# A nanobody against an Enterococcus BlaI/MecI/CopY regulator

The binder covers an exposed strand and neighbouring loops on a BlaI/MecI/CopY family transcriptional regulator from Enterococcus sp. HY326. This surface mixes open backbone with hydrophobic and charged side chains.

Target sequence: MDRLTKRERQILEVFWRTNQPLSIADVIEQDPDLNKNTVAAVVKKLFVNNLLEIGGIGYNKTALTRQYLPTISEEQFIAQEMSQDSLSKLVTNFIDTTKDMESLNELEKQILERKKLIKKDRN

Starting nanobody (VHH): EVQLQASGGGLVQAGGSLRLSCAASRSISSFLYMGWYRQAPGKQRELVASITSSGIIYYPDSVKGRFAISRDNAENTVYLQMNSLKPEDTAVYYCNTADRGYKQFWGQGTQVTVSS

Structure prediction before any mutation:
Amino acid sequence: MDRLTKRERQILEVFWRTNQPLSIADVIEQDPDLNKNTVAAVVKKLFVNNLLEIGGIGYNKTALTRQYLPTISEEQFIAQEMSQDSLSKLVTNFIDTTKDMESLNELEKQILERKKLIKKDRN
Amino acid sequence: EVQLQASGGGLVQAGGSLRLSCAASRSISSFLYMGWYRQAPGKQRELVASITSSGIIYYPDSVKGRFAISRDNAENTVYLQMNSLKPEDTAVYYCNTADRGYKQFWGQGTQVTVSS
């Protein structure tokens, strides 16, 4: 699933910004311009393509209500569409322009921890 | 038929910790998700943690940072580590899953009581 339509991206963005398991009804509540049949079809497509997974079951009055979570973050989805060179340039630009020392310290910590894991896996 | 057994509940003082376990009668790698729910008297059952088949984890804001879900596929067990417990966490805790046919299975529940 390398290309999403505008409508498919719109629906996936609801999952990213809400940060909780959502049913189809929940998606419609968040974006009233969407109709139920469209949301149902798109959610099914996203689920089949592993961009959504089941993360809960609802107790609504009428029936079983599947609740979905995205499998990757918006940042991860965008990063997957970028070349490794472009991604490196984006990270370098952030490091070069940020004025937030706390962000830099946290990044350094994460980089060091990641390097430890990579060395361990090679053994 | 999948059987789930939840255990590890008990009485604990506020600020304390408990670890719940949910042992499954089948391989947990075949489930669509594993979840922990809780239900206090007179309230609806609410989701407090879930882990999807690929390992995506969710917590509601009420427990985020205090609860941690994990799984051990070799033991067919899902855990809920509960830290910094508050009296409002008092409830019966249930584990839950669904198979590929979307059939749900529920554990019996384990009582957690947090005193002030």

All structures here are predicted, and all changes in binding are computed from them rather than measured. Numbering runs sequentially along each chain, with no antibody scheme. Mutations are always in the binder, and each variant is compared with the parent sequence, the best design up to that point.

## The central strand and its flanks

I56V/Y58L changes two CDR2 residues: Ile56, which rests on target Thr71, and Tyr58, which covers target Gln20, Pro21 and Leu69. The prediction for this pair is a setback. The binder sits differently, with Leu58 against target Gln20 and Val56 only grazing it. The smaller side chains may cover this flank less well.

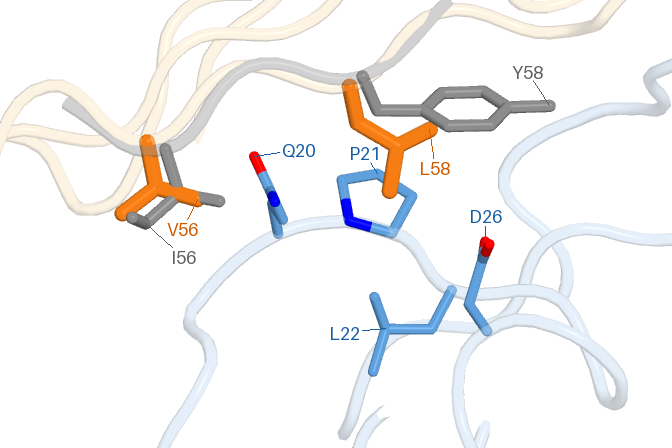
I56V/Y58L near target Gln20 and Pro21, with the old binder overlaid on the new pose; old side chains are gray, new ones orange and target residues blue. The close-ups each come from a single predicted structure, whose polar contacts are dashed; the text counts only contacts that most of the models share.

Y33R/I56Q/Y102W alters Ile56 along with CDR1 Tyr33, which lies along target Ile54, Gly55, Gly56 and Ile57, and CDR3 Tyr102, which meets target Ile54 and Arg66. Owing to these mutations, the modelled complex weakens sharply. No reliable pose emerges, and the three effects cannot be separated.

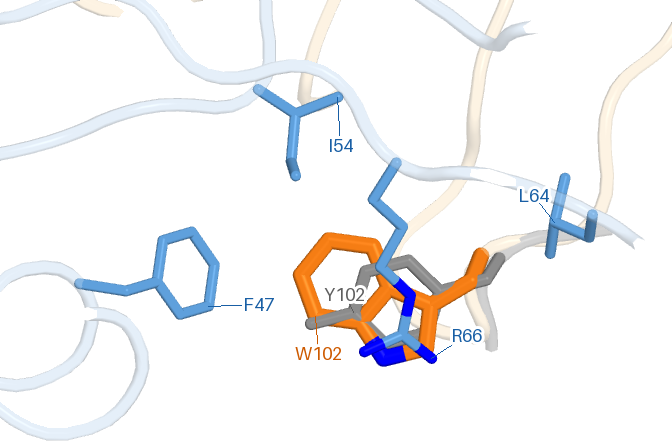
Y102W overlaid on the parent pose, near target Phe47, Ile54 and Arg66.

T52Y replaces a CDR2 threonine that sits against target Glu53 and hydrogen-bonds to it. The variant is predicted to be a severely compromised binder. Its placement is uncertain, perhaps because the ring is too large for this spot.

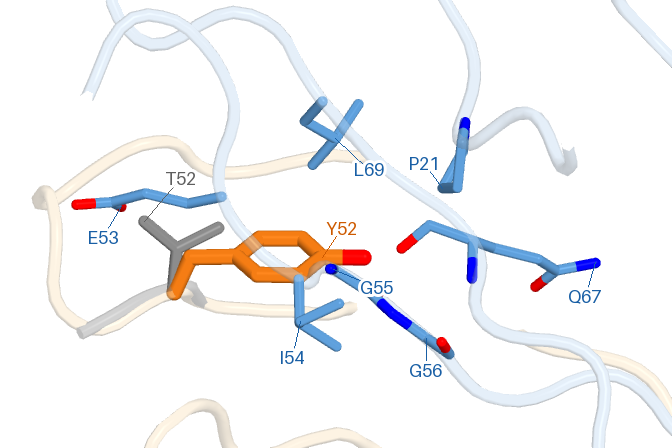
T52Y overlaid on the parent pose, near target Glu53 and Leu69.

Y102F removes the hydroxyl from the ring touching target Ile54 and Arg66. In silico, affinity improves over the parent sequence, and the mutation is kept. Phe102 retains both contacts and adds target Phe47, although binder Tyr58 leaves target Leu69. A less polar ring probably suits this largely hydrophobic patch.

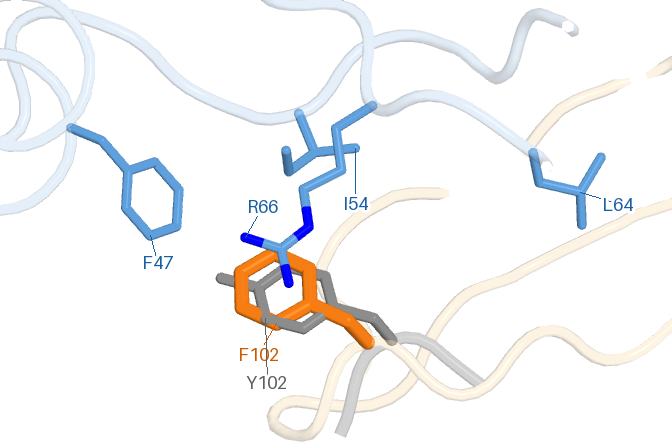
Y102F beside target Phe47, Ile54, Leu64 and Arg66.

Y33N/F102Q puts amides in place of the rings on the target's strand and Phe47 patch. The computed result is a major setback. The binder finds no dependable position, plausibly because two broad packing surfaces disappear together.

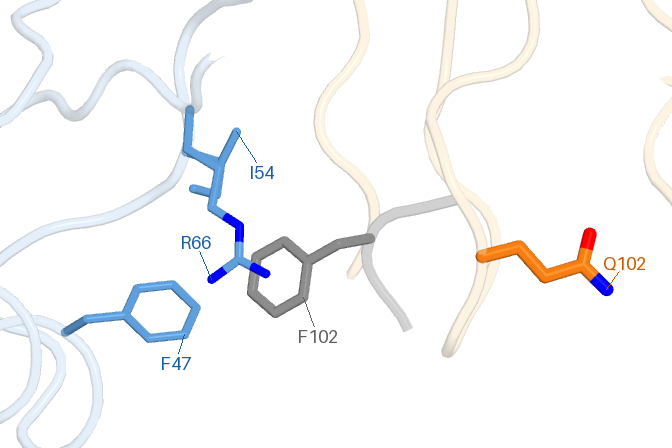
F102Q overlaid on the parent pose, near target Phe47, Ile54 and Arg66.

S50G/F102I changes Ser50, which hydrogen-bonds to the backbone of target Gly55, and the ring on the target's Phe47 patch. With both mutations, the predicted complex weakens greatly. Its geometry is unresolved, and the missing hydroxyl, the missing ring or both could be responsible.

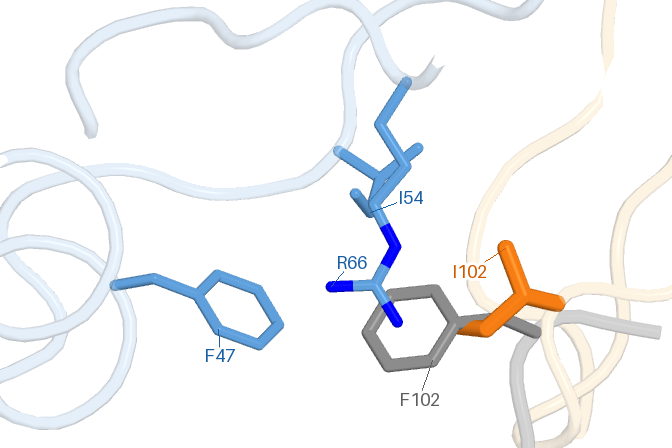
F102I beside target Phe47, Ile54 and Arg66.

## CDR2 against the target's loops and Glu53

I56K puts a lysine where isoleucine contacts target Thr71. In the model, this variant is a poorer binder. Lys56 hydrogen-bonds to the backbone of target Pro70, which apparently does not repay the lost packing.

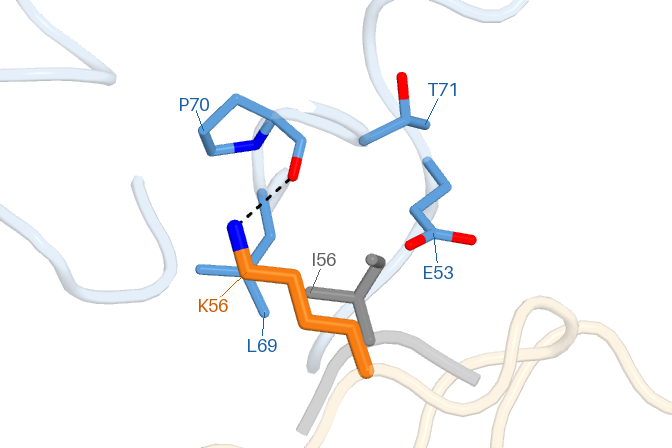
I56K beside target Pro70 and Thr71.

Y58R replaces the ring lying over target Gln20 and Pro21. Computed affinity falls far below that of the parent sequence. No convincing pose remains, which suggests that a flexible, charged chain cannot stand in for an aromatic face against proline.

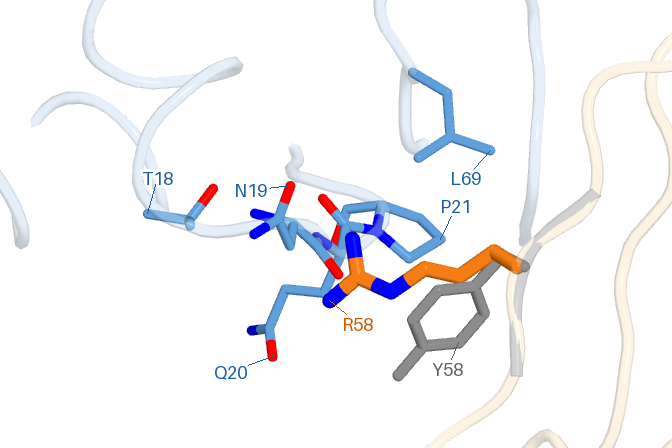
Y58R overlaid on the parent pose, near target Asn19, Gln20 and Pro21.

Y33S/T52I changes the tyrosine along the target strand and the threonine that now touches target Leu69 as well as Glu53. The prediction is a large setback. The binder cannot be placed reliably, possibly because it loses both ring packing and a hydrogen bond.

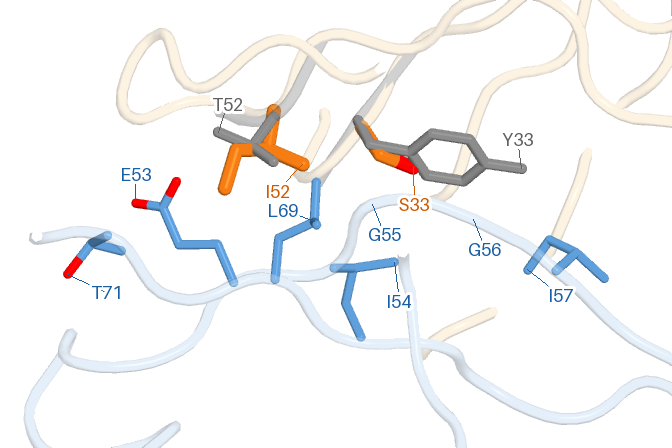
Y33S/T52I overlaid on the parent pose, along target Glu53 to Ile57.

T52L changes only that threonine, the neighbour of target Glu53 and Leu69. Owing to this mutation, the modelled complex weakens drastically, and its arrangement is uncertain. Leucine is larger and lacks a hydroxyl, and either difference may matter beside the glutamate.

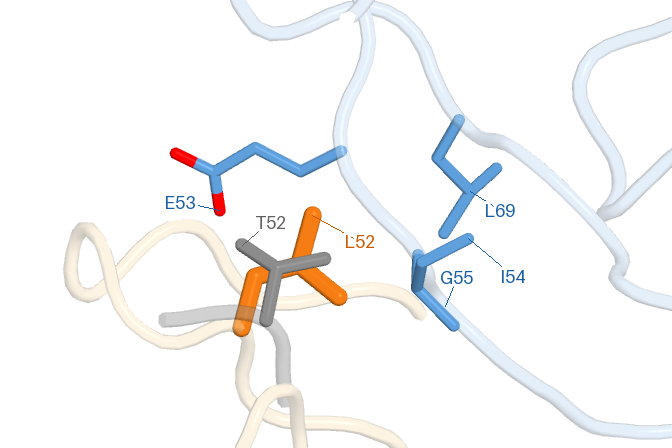
T52L beside target Glu53 and Leu69.

S53K/R100P replaces Ser53, which hydrogen-bonds to target Glu53 in the parent sequence, and CDR3 Arg100, which has no consistent target contact. The variant is predicted to be an improved binder, and both mutations carry forward. Lys53 only brushes the glutamate and Pro100 makes no steady contact, so the contacts do not explain the gain. Charge attraction or a stiffer CDR3 might contribute.

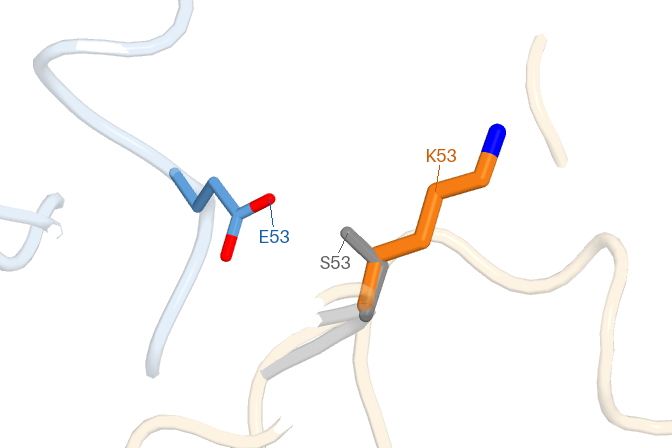
S53K beside target Glu53.

## CDR1 and CDR3 around the target's isoleucines

S30T/A98M/Q104N changes Ser30 and Ala98, neither in steady contact with the target, and Gln104, which leans on target Ile57. In silico, affinity improves, and this becomes the parent sequence. Met98 reaches target Ile54 as binder Phe102 leaves it, while Asn104 touches target Ile57 and Leu64. Thr30 gains no contact. Fuller coverage of the hydrophobic side chains may explain the result, though no mutation is tested alone.

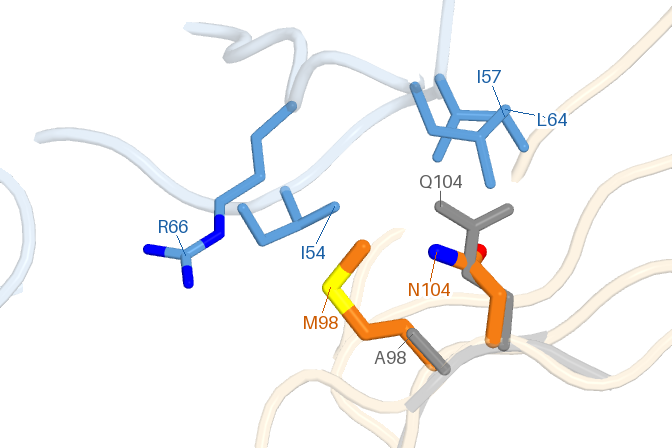
A98M/Q104N beside target Ile54, Ile57 and Leu64.

L32M/M98E/N104M replaces Leu32 and Met98, both on target Ile54, and Asn104, on target Ile57 and Leu64. The computed outcome is a setback. Glu98 forms a salt bridge with target Arg66, Met32 adds target Phe47, and Phe102 regains target Ile54, but Met104 holds only target Ile57. The cost of partly burying a charge, with lost packing at 98 and 104, may outweigh the additions.

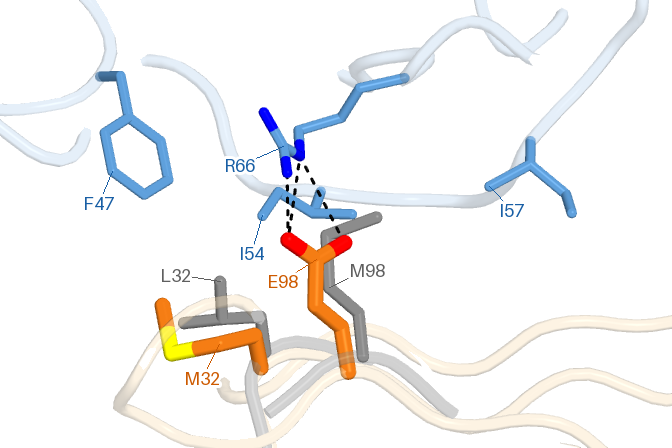
L32M/M98E beside target Phe47, Ile54 and Arg66.

## The rim at target Thr71

I56F puts a ring in place of the isoleucine on target Thr71. With this mutation, the predicted complex weakens. Phe56 lies against target Leu69 instead, so shape seems to matter here as well as hydrophobicity.

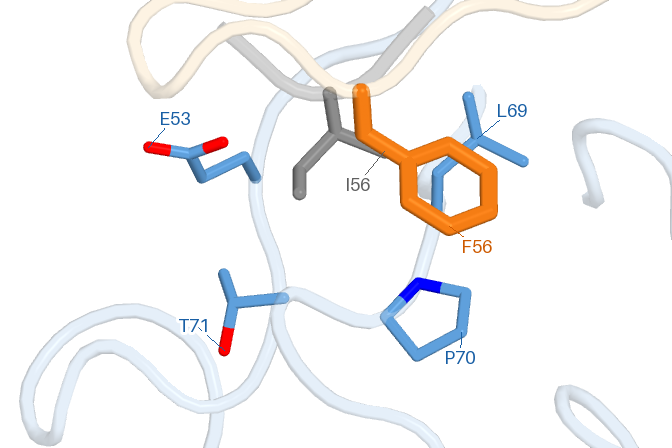
I56F beside target Leu69, Pro70 and Thr71.

I56R/P100R/N104Q replaces the same isoleucine and reverts Pro100, which has no steady contact, and Asn104, on target Ile57 and Leu64. The variant is modelled as a weaker binder. Arg56 contacts target Leu69 and Pro70 and hydrogen-bonds to the latter's backbone, Met98 gains target Arg66, and Arg100 has no regular partner. However, position 56 loses target Thr71, Gln104 misses target Leu64, and Thr52 leaves target Leu69. Any of these losses could contribute.

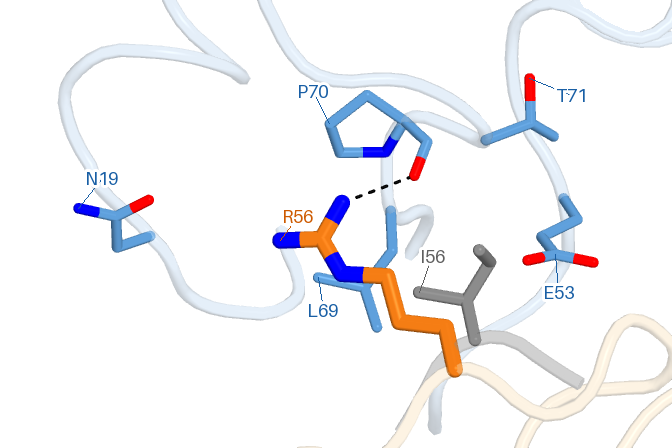
I56R beside target Leu69, Pro70 and Thr71.

## The target strand from Glu53 to Ile57

T52V/F102Y takes the hydroxyl from Thr52, beside target Glu53 and Leu69, and restores one to the ring on target Phe47 and Arg66. Computed affinity declines relative to the parent sequence. Val52 touches target Glu53 without a hydrogen bond, although the backbone of binder Lys53 gains one. Tyr102 trades target Phe47 for Ile54, which binder Leu32 releases. A defined pose survives, perhaps because valine matches threonine in size, and either mutation may account for the decline.

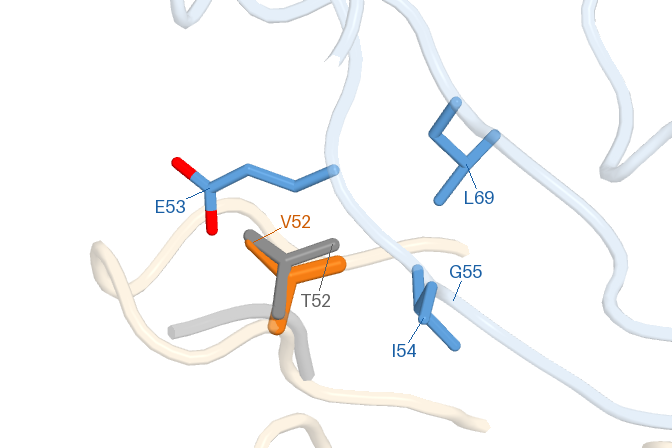
T52V beside target Glu53 and Leu69.

L32S/Y33K/T52R changes Leu32 on target Ile54, Tyr33 along the strand, and Thr52 on target Glu53 and Leu69. The prediction is a severe setback, with no trustworthy pose. Any attraction to the glutamate probably cannot offset lost packing and added bulk at 52.

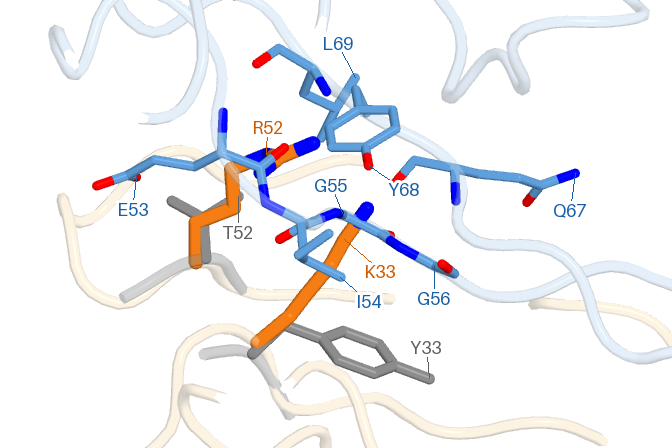
Y33K/T52R overlaid on the parent pose, along target Glu53 to Gly56.

T52Y, now in the current parent sequence, replaces the threonine bonded to target Glu53. Owing to this mutation, the modelled complex again weakens sharply. The binder has no settled position, suggesting that the mutations gained since do not make room for a ring.

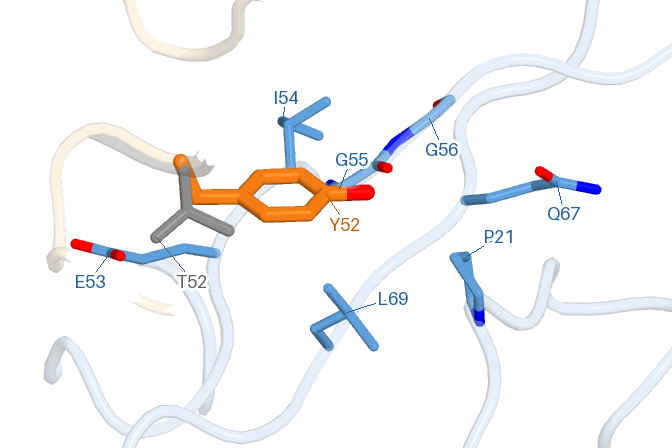
T52Y overlaid on the parent pose, near target Glu53, Gly55 and Leu69.

Y33D/N96D puts aspartates in place of Tyr33, which spans target Ile54 to Ile57, and Asn96, which just reaches target Ile57. The variant is expected to be a much weaker binder. No reliable pose is found, and carboxylates are likely poor partners for this run of glycines and isoleucines.

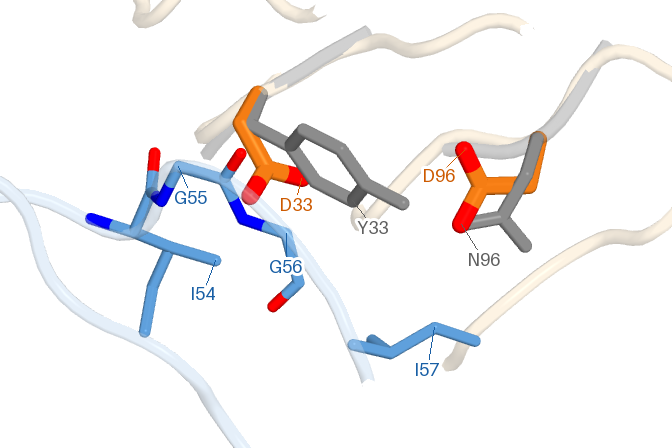
Y33D/N96D overlaid on the parent pose, along target Ile54 to Ile57.

## The whole interface

The best design carries S30T/S53K/A98M/R100P/Y102F/Q104N. It is predicted to bind far better than the starting nanobody, and its interface is modelled with confidence.

Final sequence: EVQLQASGGGLVQAGGSLRLSCAASRSISTFLYMGWYRQAPGKQRELVASITKSGIIYYPDSVKGRFAISRDNAENTVYLQMNSLKPEDTAVYYCNTMDPGFKNFWGQGTQVTVSS

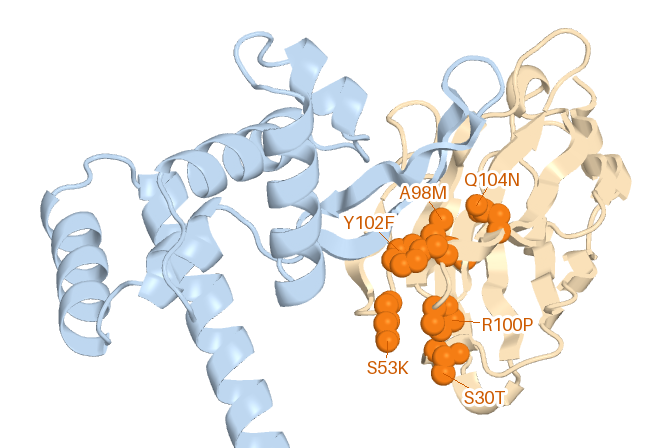
The final complex, with the target pale blue, the binder pale orange and side chains that differ from the start as orange spheres.

The predictions favor a binder anchored on the target strand from Glu53 to Ile57. Binder Tyr33 lays a ring over the glycines, Tyr37 and Ser50 hydrogen-bond to the strand's backbone, and the small polar Thr52 and Ser54 bond to target Glu53. On one flank, they favor isoleucine at 56 against target Thr71 and tyrosine at 58 over target Asn19 to Pro21. On the other, they favor phenylalanine at 102 against target Phe47 and Arg66, with hydrophobic Leu32 and Met98 on target Ile54 and a compact Asn104 by target Ile57 and Leu64. Of the retained mutations, only Y102F is shown to help on its own.

The predictions argue against larger residues at binder position 52, and against trading packing for charge at 56, 58 or possibly 98, even where a new hydrogen bond or salt bridge forms. They also favor keeping Tyr33: every small or charged replacement fares far worse, although each comes with other mutations.